Antibody mutations at a holin loop

A threonine in a loop between helices marked this site on a Bacillota holin, with several light-chain residues of the starting antibody Fv gathered around it. All structures and binding effects here were computed, not measured, and may be mistaken.

Target: MDKEYWKRWIRAAGIRAIKTMAQTAVAAIGTTAVISGVDWALVGSTAALAGIMSLLTSIAGLPELKV

Starting Fv: VH: QVQLQQSGSELVRPGASVKLSCKASGYTSNTIEFTWVKQRPGQGLEWIGTINVVTLKAYYDEKFKNKATLTVDTSSSTAFMQLSSLTSEDSAVYFCTRHDYDYETGKSTDYWGQGTLVTVSA VL: QAVVTQESALTTSPGETVTLTCRSSTGAVTTDHYVNWVQEKPDHFFTGLIGDTSYRLPGVPARFSGSLIGHKAALTITGAQTEDESVYFCALGYNHHYVFGGGTKLTVL

In silico complex, binder last:
């Protein structure tokens, strides 16, 4: 695999993970939240886990060697 | 197309517990919260609590903290409410709602279930 | 805990504009209260109308609008129709908690 393939893969996987983290953070904040009432440790840990899972899923999606 | 389907009516004895279910269908990946509401005959609505589907944290009205327990099975998109130590004052119709948020459009939608009648009778 | 107050009943006529209000005992109603309006039709049939103060939910007729007027939340029906005869509830959310108002019975004669 060449250098340009890995650059595109890293960018795509990184963007996917960032989007997943952002969406998870929105969901974790929930409805009716006020800034002072948000449990930012919980939101942050939940979003971080979602980002890690996105990256692991992307790695699992790498093509196997084909014969 | 049903967006929320609640479990069937319950007839139970005082002191027992009951577990009500609320199954979401259609685009359930957008669902962020489930809310439970109580309506006694001829009365208005009472908020029981809300559970977040990603953190699994539940928030309760003070009146229901020791009465209701909210859980979610994320694999089946099903919310549950267990009511414990039932009394005649717990006889009511219980509704679940789901709050969906579309991340691409920023639009929110609330869906209401059909209600579950719980009757507590000696 | 907050008490949310609505008019107990209002009467209007077809084609008239009617405004339902929703007040909090703790102070002014703001966008931080994430006001929701819900319609109850016969046989416990609930339909969401307005979310987040003024957002009309999909499928809700354009005659329904939500706003803040003074220190209250308001649901305005511009050109009321006979099928709008229902009970309308407001809900105020704040910091992960909700409180429902007592409901307003709207009669359209």
């Amino acid at each position: 695999m060449d250098k340009e393939y890995w650059k595109r893969w890293i960018r795509a996987a990184g963007i996917r993970a960032i989007k997943t983290m952002a969406q998870t953070a929105v969901a974790a904040i929930g409805t009716t939240a006020v800034i002072s009432g948000v449990d930012w440790a919980l939101v942050g840990s939940t979003a971080a886990l979602a980002g890690i899972m996105s990256l692991l899923t992307s790695i699992a999606g790498l093509p196997e060697l084909k014969v | 197309q049903v967006q929320l389907q609640q479990s069937g009516s319950e007839l139970v004895r005082p002191g027992a517990s009951v577990k009500l279910s609320c199954k979401a269908s259609g685009y359930t990946s957008n669902t962020i919260e489930f809310t439970w509401v109580k309506q006694r005959p001829g009365q208005g609505l009472e908020w029981i609590g809300t559970i977040n589907v990603v953190t699994l944290k539940a928030y309760y009205d003070e009146k229901f903290k020791n009465k209701a327990t909210l859980t979610v099975d994320t694999s089946s998109s099903t919310a549950f409410m267990q009511l414990s130590s039932l009394t005649s004052e717990d006889s009511a119709v219980y509704f679940c709602t789901r709050h969906d948020y579309d991340y691409e459009t920023g639009k929110s939608t609330d869906y209401w279930g059909q209600g579950t009648l719980v009757t507590v009778s000696a | 805990q907050a008490v949310v107050t609505q008019e107990s009943a209002l009467t209007t006529s077809p084609g008239e504009t009617v405004t339902l209000t929703c007040r909090s005992s703790t102070g002014a109603v703001t966008t931080d209260h994430y006001v929701n309006w819900v319609q109850e039709k016969p046989d416990h049939f609930f339909t969401g109308l307005i979310g987040d103060t003024s957002y009309r939910l999909p499928g809700v007729p354009a005659r329904f609008s939500g706003s803040l007027i003074g220190h209250k939340a308001a649901l305005t029906i511009t050109g009321a129709q006979t099928e709008d005869e229902s009970v309308y509830f407001c809900a105020l959310g704040y910091n992960h908690h909700y409180v429902f108002g007592g409901g307003t019975k709207l009669t359209v004669l």

Numbering is sequential along each chain. Antibody residues carry VH or VL; the others, including that threonine, T32, are the target's.

1. VH H99S+Y103L and VL Y94W replaced residues that lay against T31, Q23/V26 and V34, respectively. The mutant underperformed the start in silico. The latter two positions kept their partners, but VH S99 only grazed T31, and VH N52 lost its hydrogen bond to A28. No single cause was isolated.

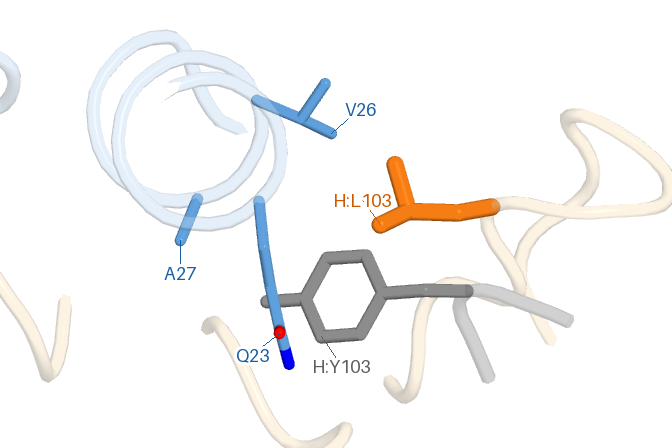
VH Y103L beside target Q23, V26 and A27, with old side chains gray, new ones orange and target residues blue in all close-ups. In every panel, a dashed line is a polar contact in that particular model; only those that persist from model to model count as bonds in the text.

2. VH K57F and VL Y34W+N95G came next. VH K57 had brushed D39 and L42, VL Y34 had touched T32 and bonded to the A33 backbone, and VL N95 had engaged the T32 backbone and V34. Predicted binding was greatly reduced. No reliable pose emerged; tryptophan may have crowded the loop, or glycine loosened CDR-L3.

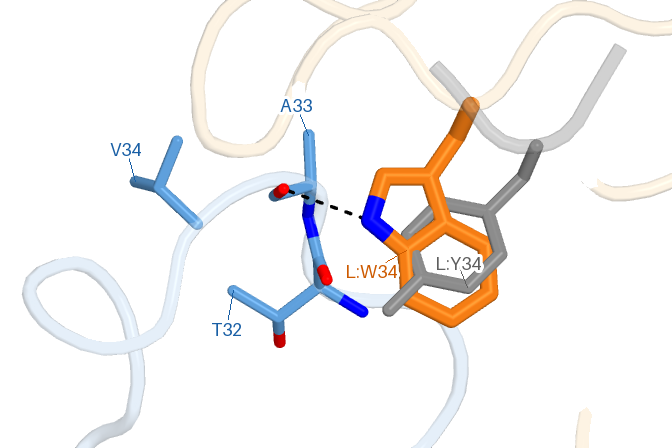
VL Y34W with target T32, A33 and V34.

3. VL Y34H alone altered the tyrosine contacting T32 and A33. It was computed to be favorable and became the running best. Histidine kept both interactions. Elsewhere, VH Y103 gained a Q23 backbone bond and VL D32 reached V34, while VH N52 and VL H96 lost some contacts. Perhaps the smaller ring let the loop settle differently.

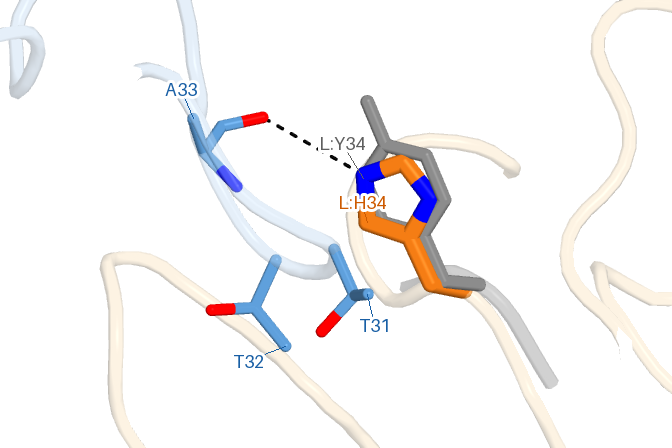
VL Y34H with target T31, T32 and A33.

4. VH Y103F and VL L57E+H96Y were combined. VH Y103 had bonded to Q23 and rested on Q23 and V26, VL L57 had no lasting contact, and VL H96 had bonded to T32 and G37. This mutant outperformed the running best in silico and replaced it. VH F103 kept the packing without the bond, and VL E57 stayed clear. VL Y96 bonded to the I29 and T32 backbones and covered A33, while VL H34 gained a T31 bond. Tyrosine's longer reach plausibly helped, though the credit could not be divided.

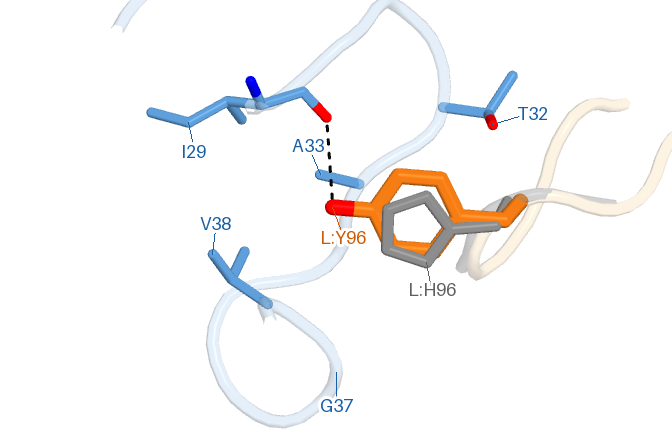
VL H96Y with target I29, T32, A33, G37 and V38.

5. VH Y101F and VL D32S+Y96H changed residues touching V26, V34 and I29/T32/A33, respectively. The set was predicted to be severely damaging. VH F101 still met V26, but VL S32 nearly left V34, and VL H96 bonded to G37 instead of I29. Losing the I29 bond was one possible cause.

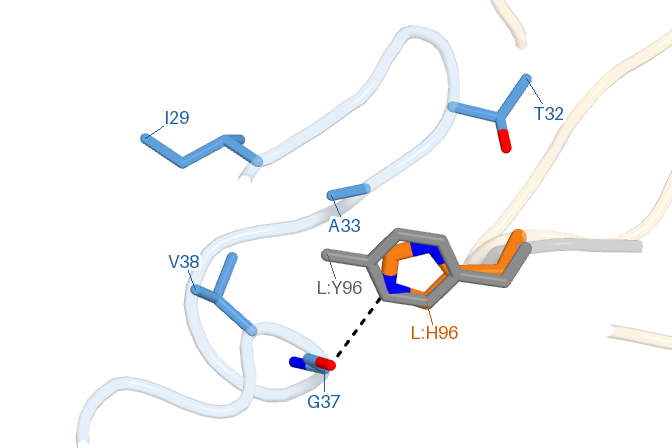
VL Y96H with target I29, T32, A33, G37 and V38.

6. VL Y96V by itself replaced the tyrosine spanning I29, T32 and A33. It was computed to be highly unfavorable, and the complex could not be modelled with confidence. Short, branched valine presumably supplied neither the ring's surface nor its hydroxyl's reach.

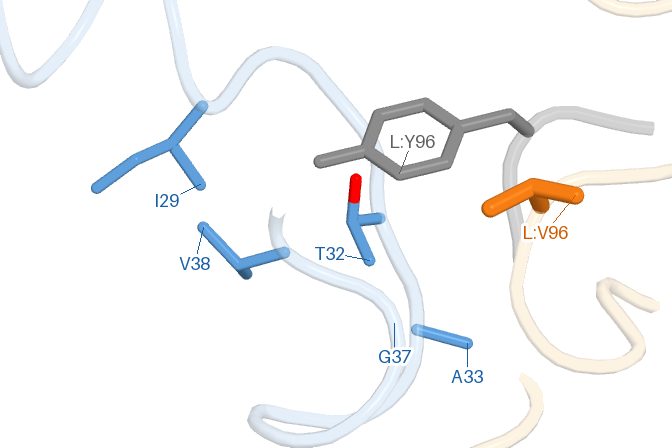
VL Y96V with target I29, T32, A33, G37 and V38.

7. VH N52D+F103K and VL Y94W altered a hydrogen bond partner of the A27 backbone and the rings against Q23/V26 and V34. The mutant underperformed badly in silico, with no dependable pose. Aspartate normally cannot donate a hydrogen bond to a carbonyl, and lysine brought charge toward nonpolar V26; either might have hurt.

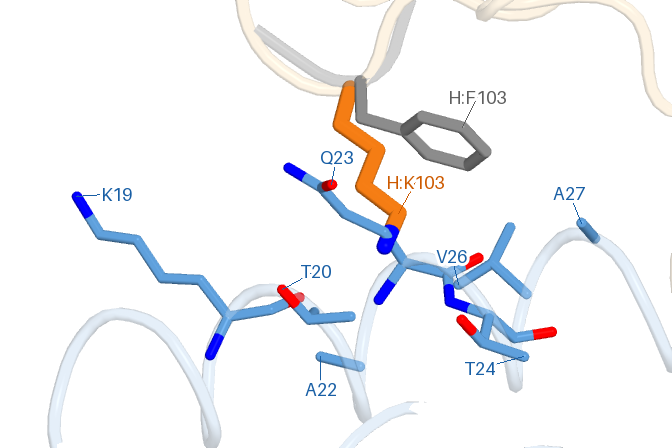
VH F103K, laid onto the earlier design's pose, with target residues including Q23, V26 and A27.

8. VH Y101H changed a ring resting on V26. It was predicted to be tolerated, about level with the running best, which stayed. Histidine made no persistent contact, suggesting that this packing contributed little.

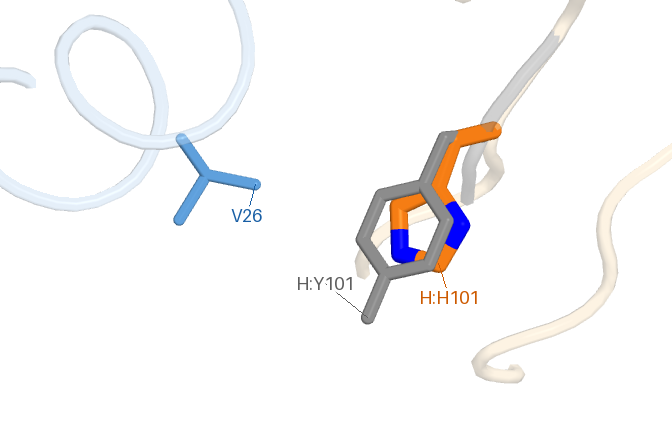
VH Y101H with target V26.

9. VH H99V and VL H34T+Y98S shrank three residues. VH H99 had lain on T31, VL H34 had contacted T31, T32 and A33, and VL Y98 had pressed on T32. Predicted binding was improved, and all three were carried forward. VL T34 kept the T31 backbone bond and T32 packing, the other two only skimmed the loop, and VH N52 regained its A28 bond. Less bulk around the threonines may have eased the fit.

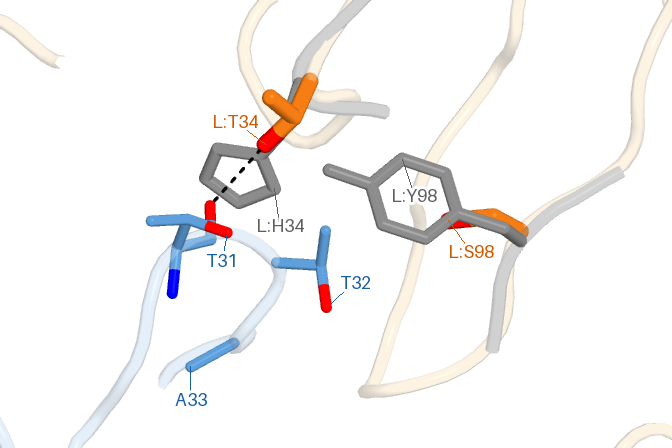
VL H34T+Y98S with target T31, T32 and A33.

10. VH I32L and VL T34Q+G93S changed residues that met A27, held T31 and T32, and grazed T32, respectively. The combination was computed to be unfavorable. VH L32 still met A27, VL S93 packed against T32, and VH K57 gained a salt bridge to D39. However, bonds from VL position 34 to T31 and VH N52 to A28 disappeared, possibly outweighing those gains.

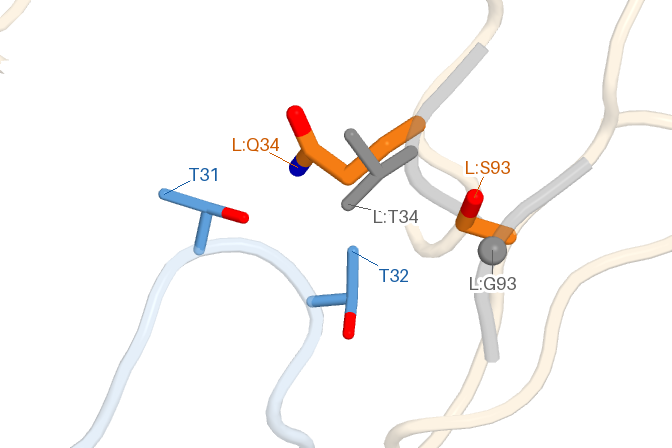
VL T34Q+G93S with target T31 and T32.

11. VL S98T added a methyl group to a residue in faint contact with T32. Predicted binding was essentially unchanged, and serine was retained. Threonine stayed equally marginal, so either small side chain apparently fitted.

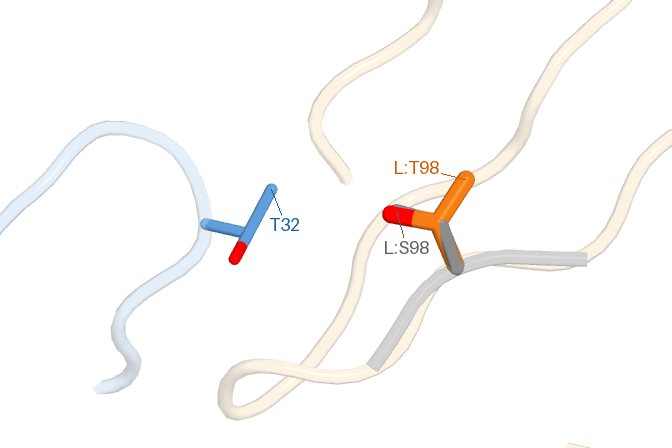
VL S98T with target T32.

12. VH I32L+F103Y and VL Y96E replaced the contacts with A27, Q23/V26 and I29/T32/A33. In silico, the mutant underperformed by a wide margin and had no trustworthy placement. Glutamate, a poor partner for backbone carbonyls and nonpolar A33, was the likeliest suspect.

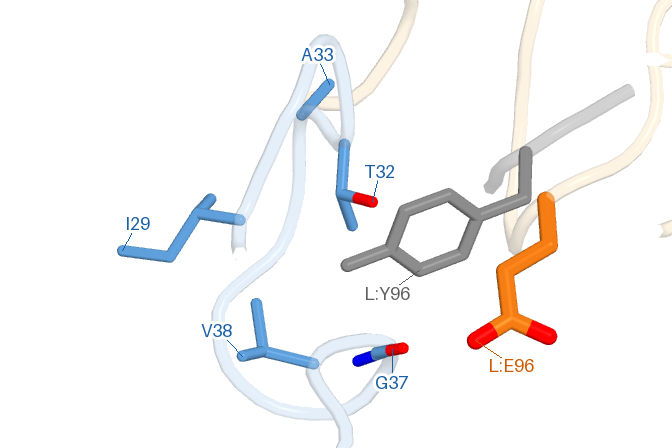
VL Y96E with target I29, T32, A33, G37 and V38.

13. VH N52I and VL T34L+Y96L put aliphatic groups where residues had bonded to the A27/A28, T31 and I29/T32 backbones. They were predicted to be very damaging, and the binding mode was unresolved. None of the new side chains could hydrogen-bond, which probably mattered.

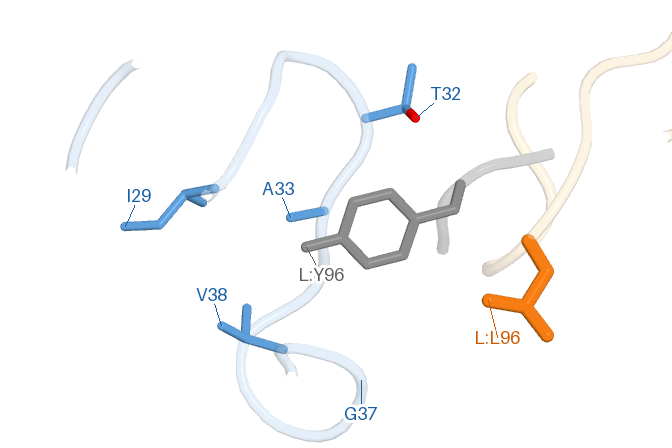
VL Y96L, laid onto the earlier design's pose, with target I29, T32, A33, G37 and V38.

14. VH V54P+S108D and VL T34W altered residues that packed against A27/A28/T46, brushed T31, and held T31/T32. Predicted binding was sharply reduced, leaving no credible pose. Proline may have distorted CDR-H2, or the added charge and bulk may have disturbed the threonines.

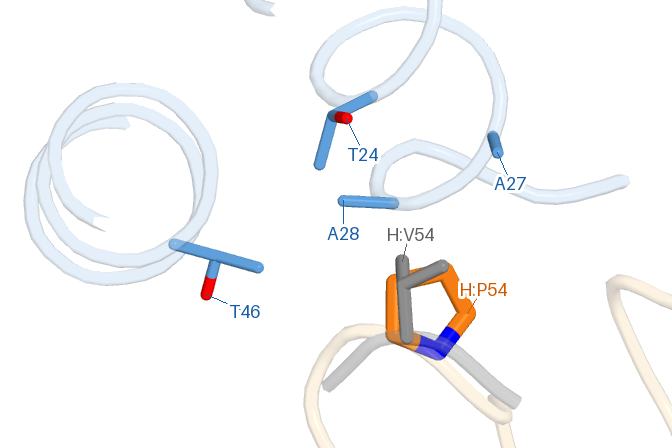
VH V54P with target T24, A27, A28 and T46.

15. VH I32Y+E33Y and VL Y96F changed the A27 contact, a glutamate bonded to T31's backbone and side chain, and the tyrosine at I29/T32/A33. The result was computed to be strongly unfavorable. The pose shifted: VH Y32 lost contact, VH Y33 lay on G30, T31 and V34, and VL F96 moved to I35, G37 and V38. The new packing apparently could not replace the lost bonds to T31 and I29.

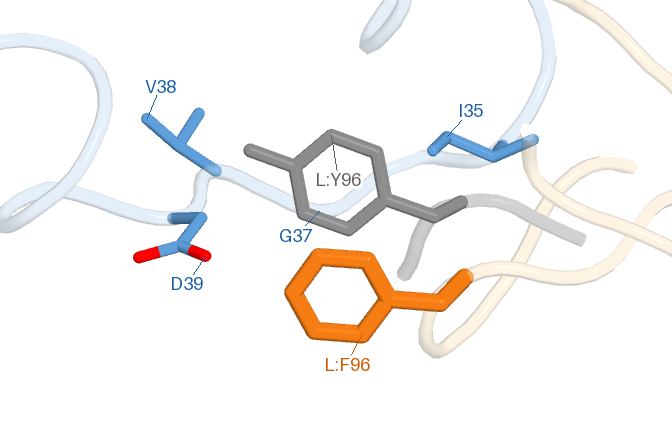
VL Y96F, with the old binder laid onto the new pose, beside target I35, G37, V38 and D39.

Mutant 9 was the best overall, carrying VH H99V+Y103F and VL Y34T+L57E+H96Y+Y98S. It far outperformed the start in silico, with moderate confidence in its modelled interface.

Final Fv: VH: QVQLQQSGSELVRPGASVKLSCKASGYTSNTIEFTWVKQRPGQGLEWIGTINVVTLKAYYDEKFKNKATLTVDTSSSTAFMQLSSLTSEDSAVYFCTRVDYDFETGKSTDYWGQGTLVTVSA VL: QAVVTQESALTTSPGETVTLTCRSSTGAVTTDHTVNWVQEKPDHFFTGLIGDTSYREPGVPARFSGSLIGHKAALTITGAQTEDESVYFCALGYNYHSVFGGGTKLTVL

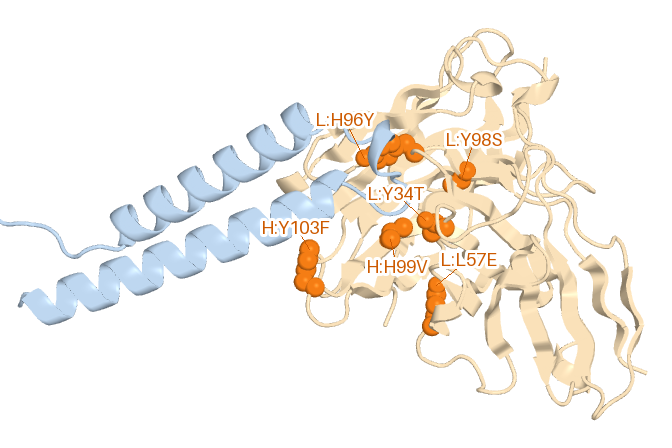
The final complex, with the target pale blue, the binder pale orange and side chains differing from the start as orange spheres.

The predictions favored polar partners for this target's exposed backbone: tyrosine at VL 96 for I29 and T32, a compact hydrogen-bonding residue at VL 34 and glutamate at VH 33 for T31, and asparagines at VL 95 for T32 and VH 52 for A27/A28. Around these, VH I32, V54, T55 and F103 packed against the helices, and VL Y94 covered V34. Small residues fitted at VH 99 and VL 98, and VH 101 tolerated histidine.

The clearest change to avoid was replacing VL Y96, although only valine was tested alone there. On weaker evidence from combined mutations, the predictions also disfavored tryptophan at VL 34, lysine at VH 103, proline at VH 54, and trading backbone hydrogen bonds for extra packing.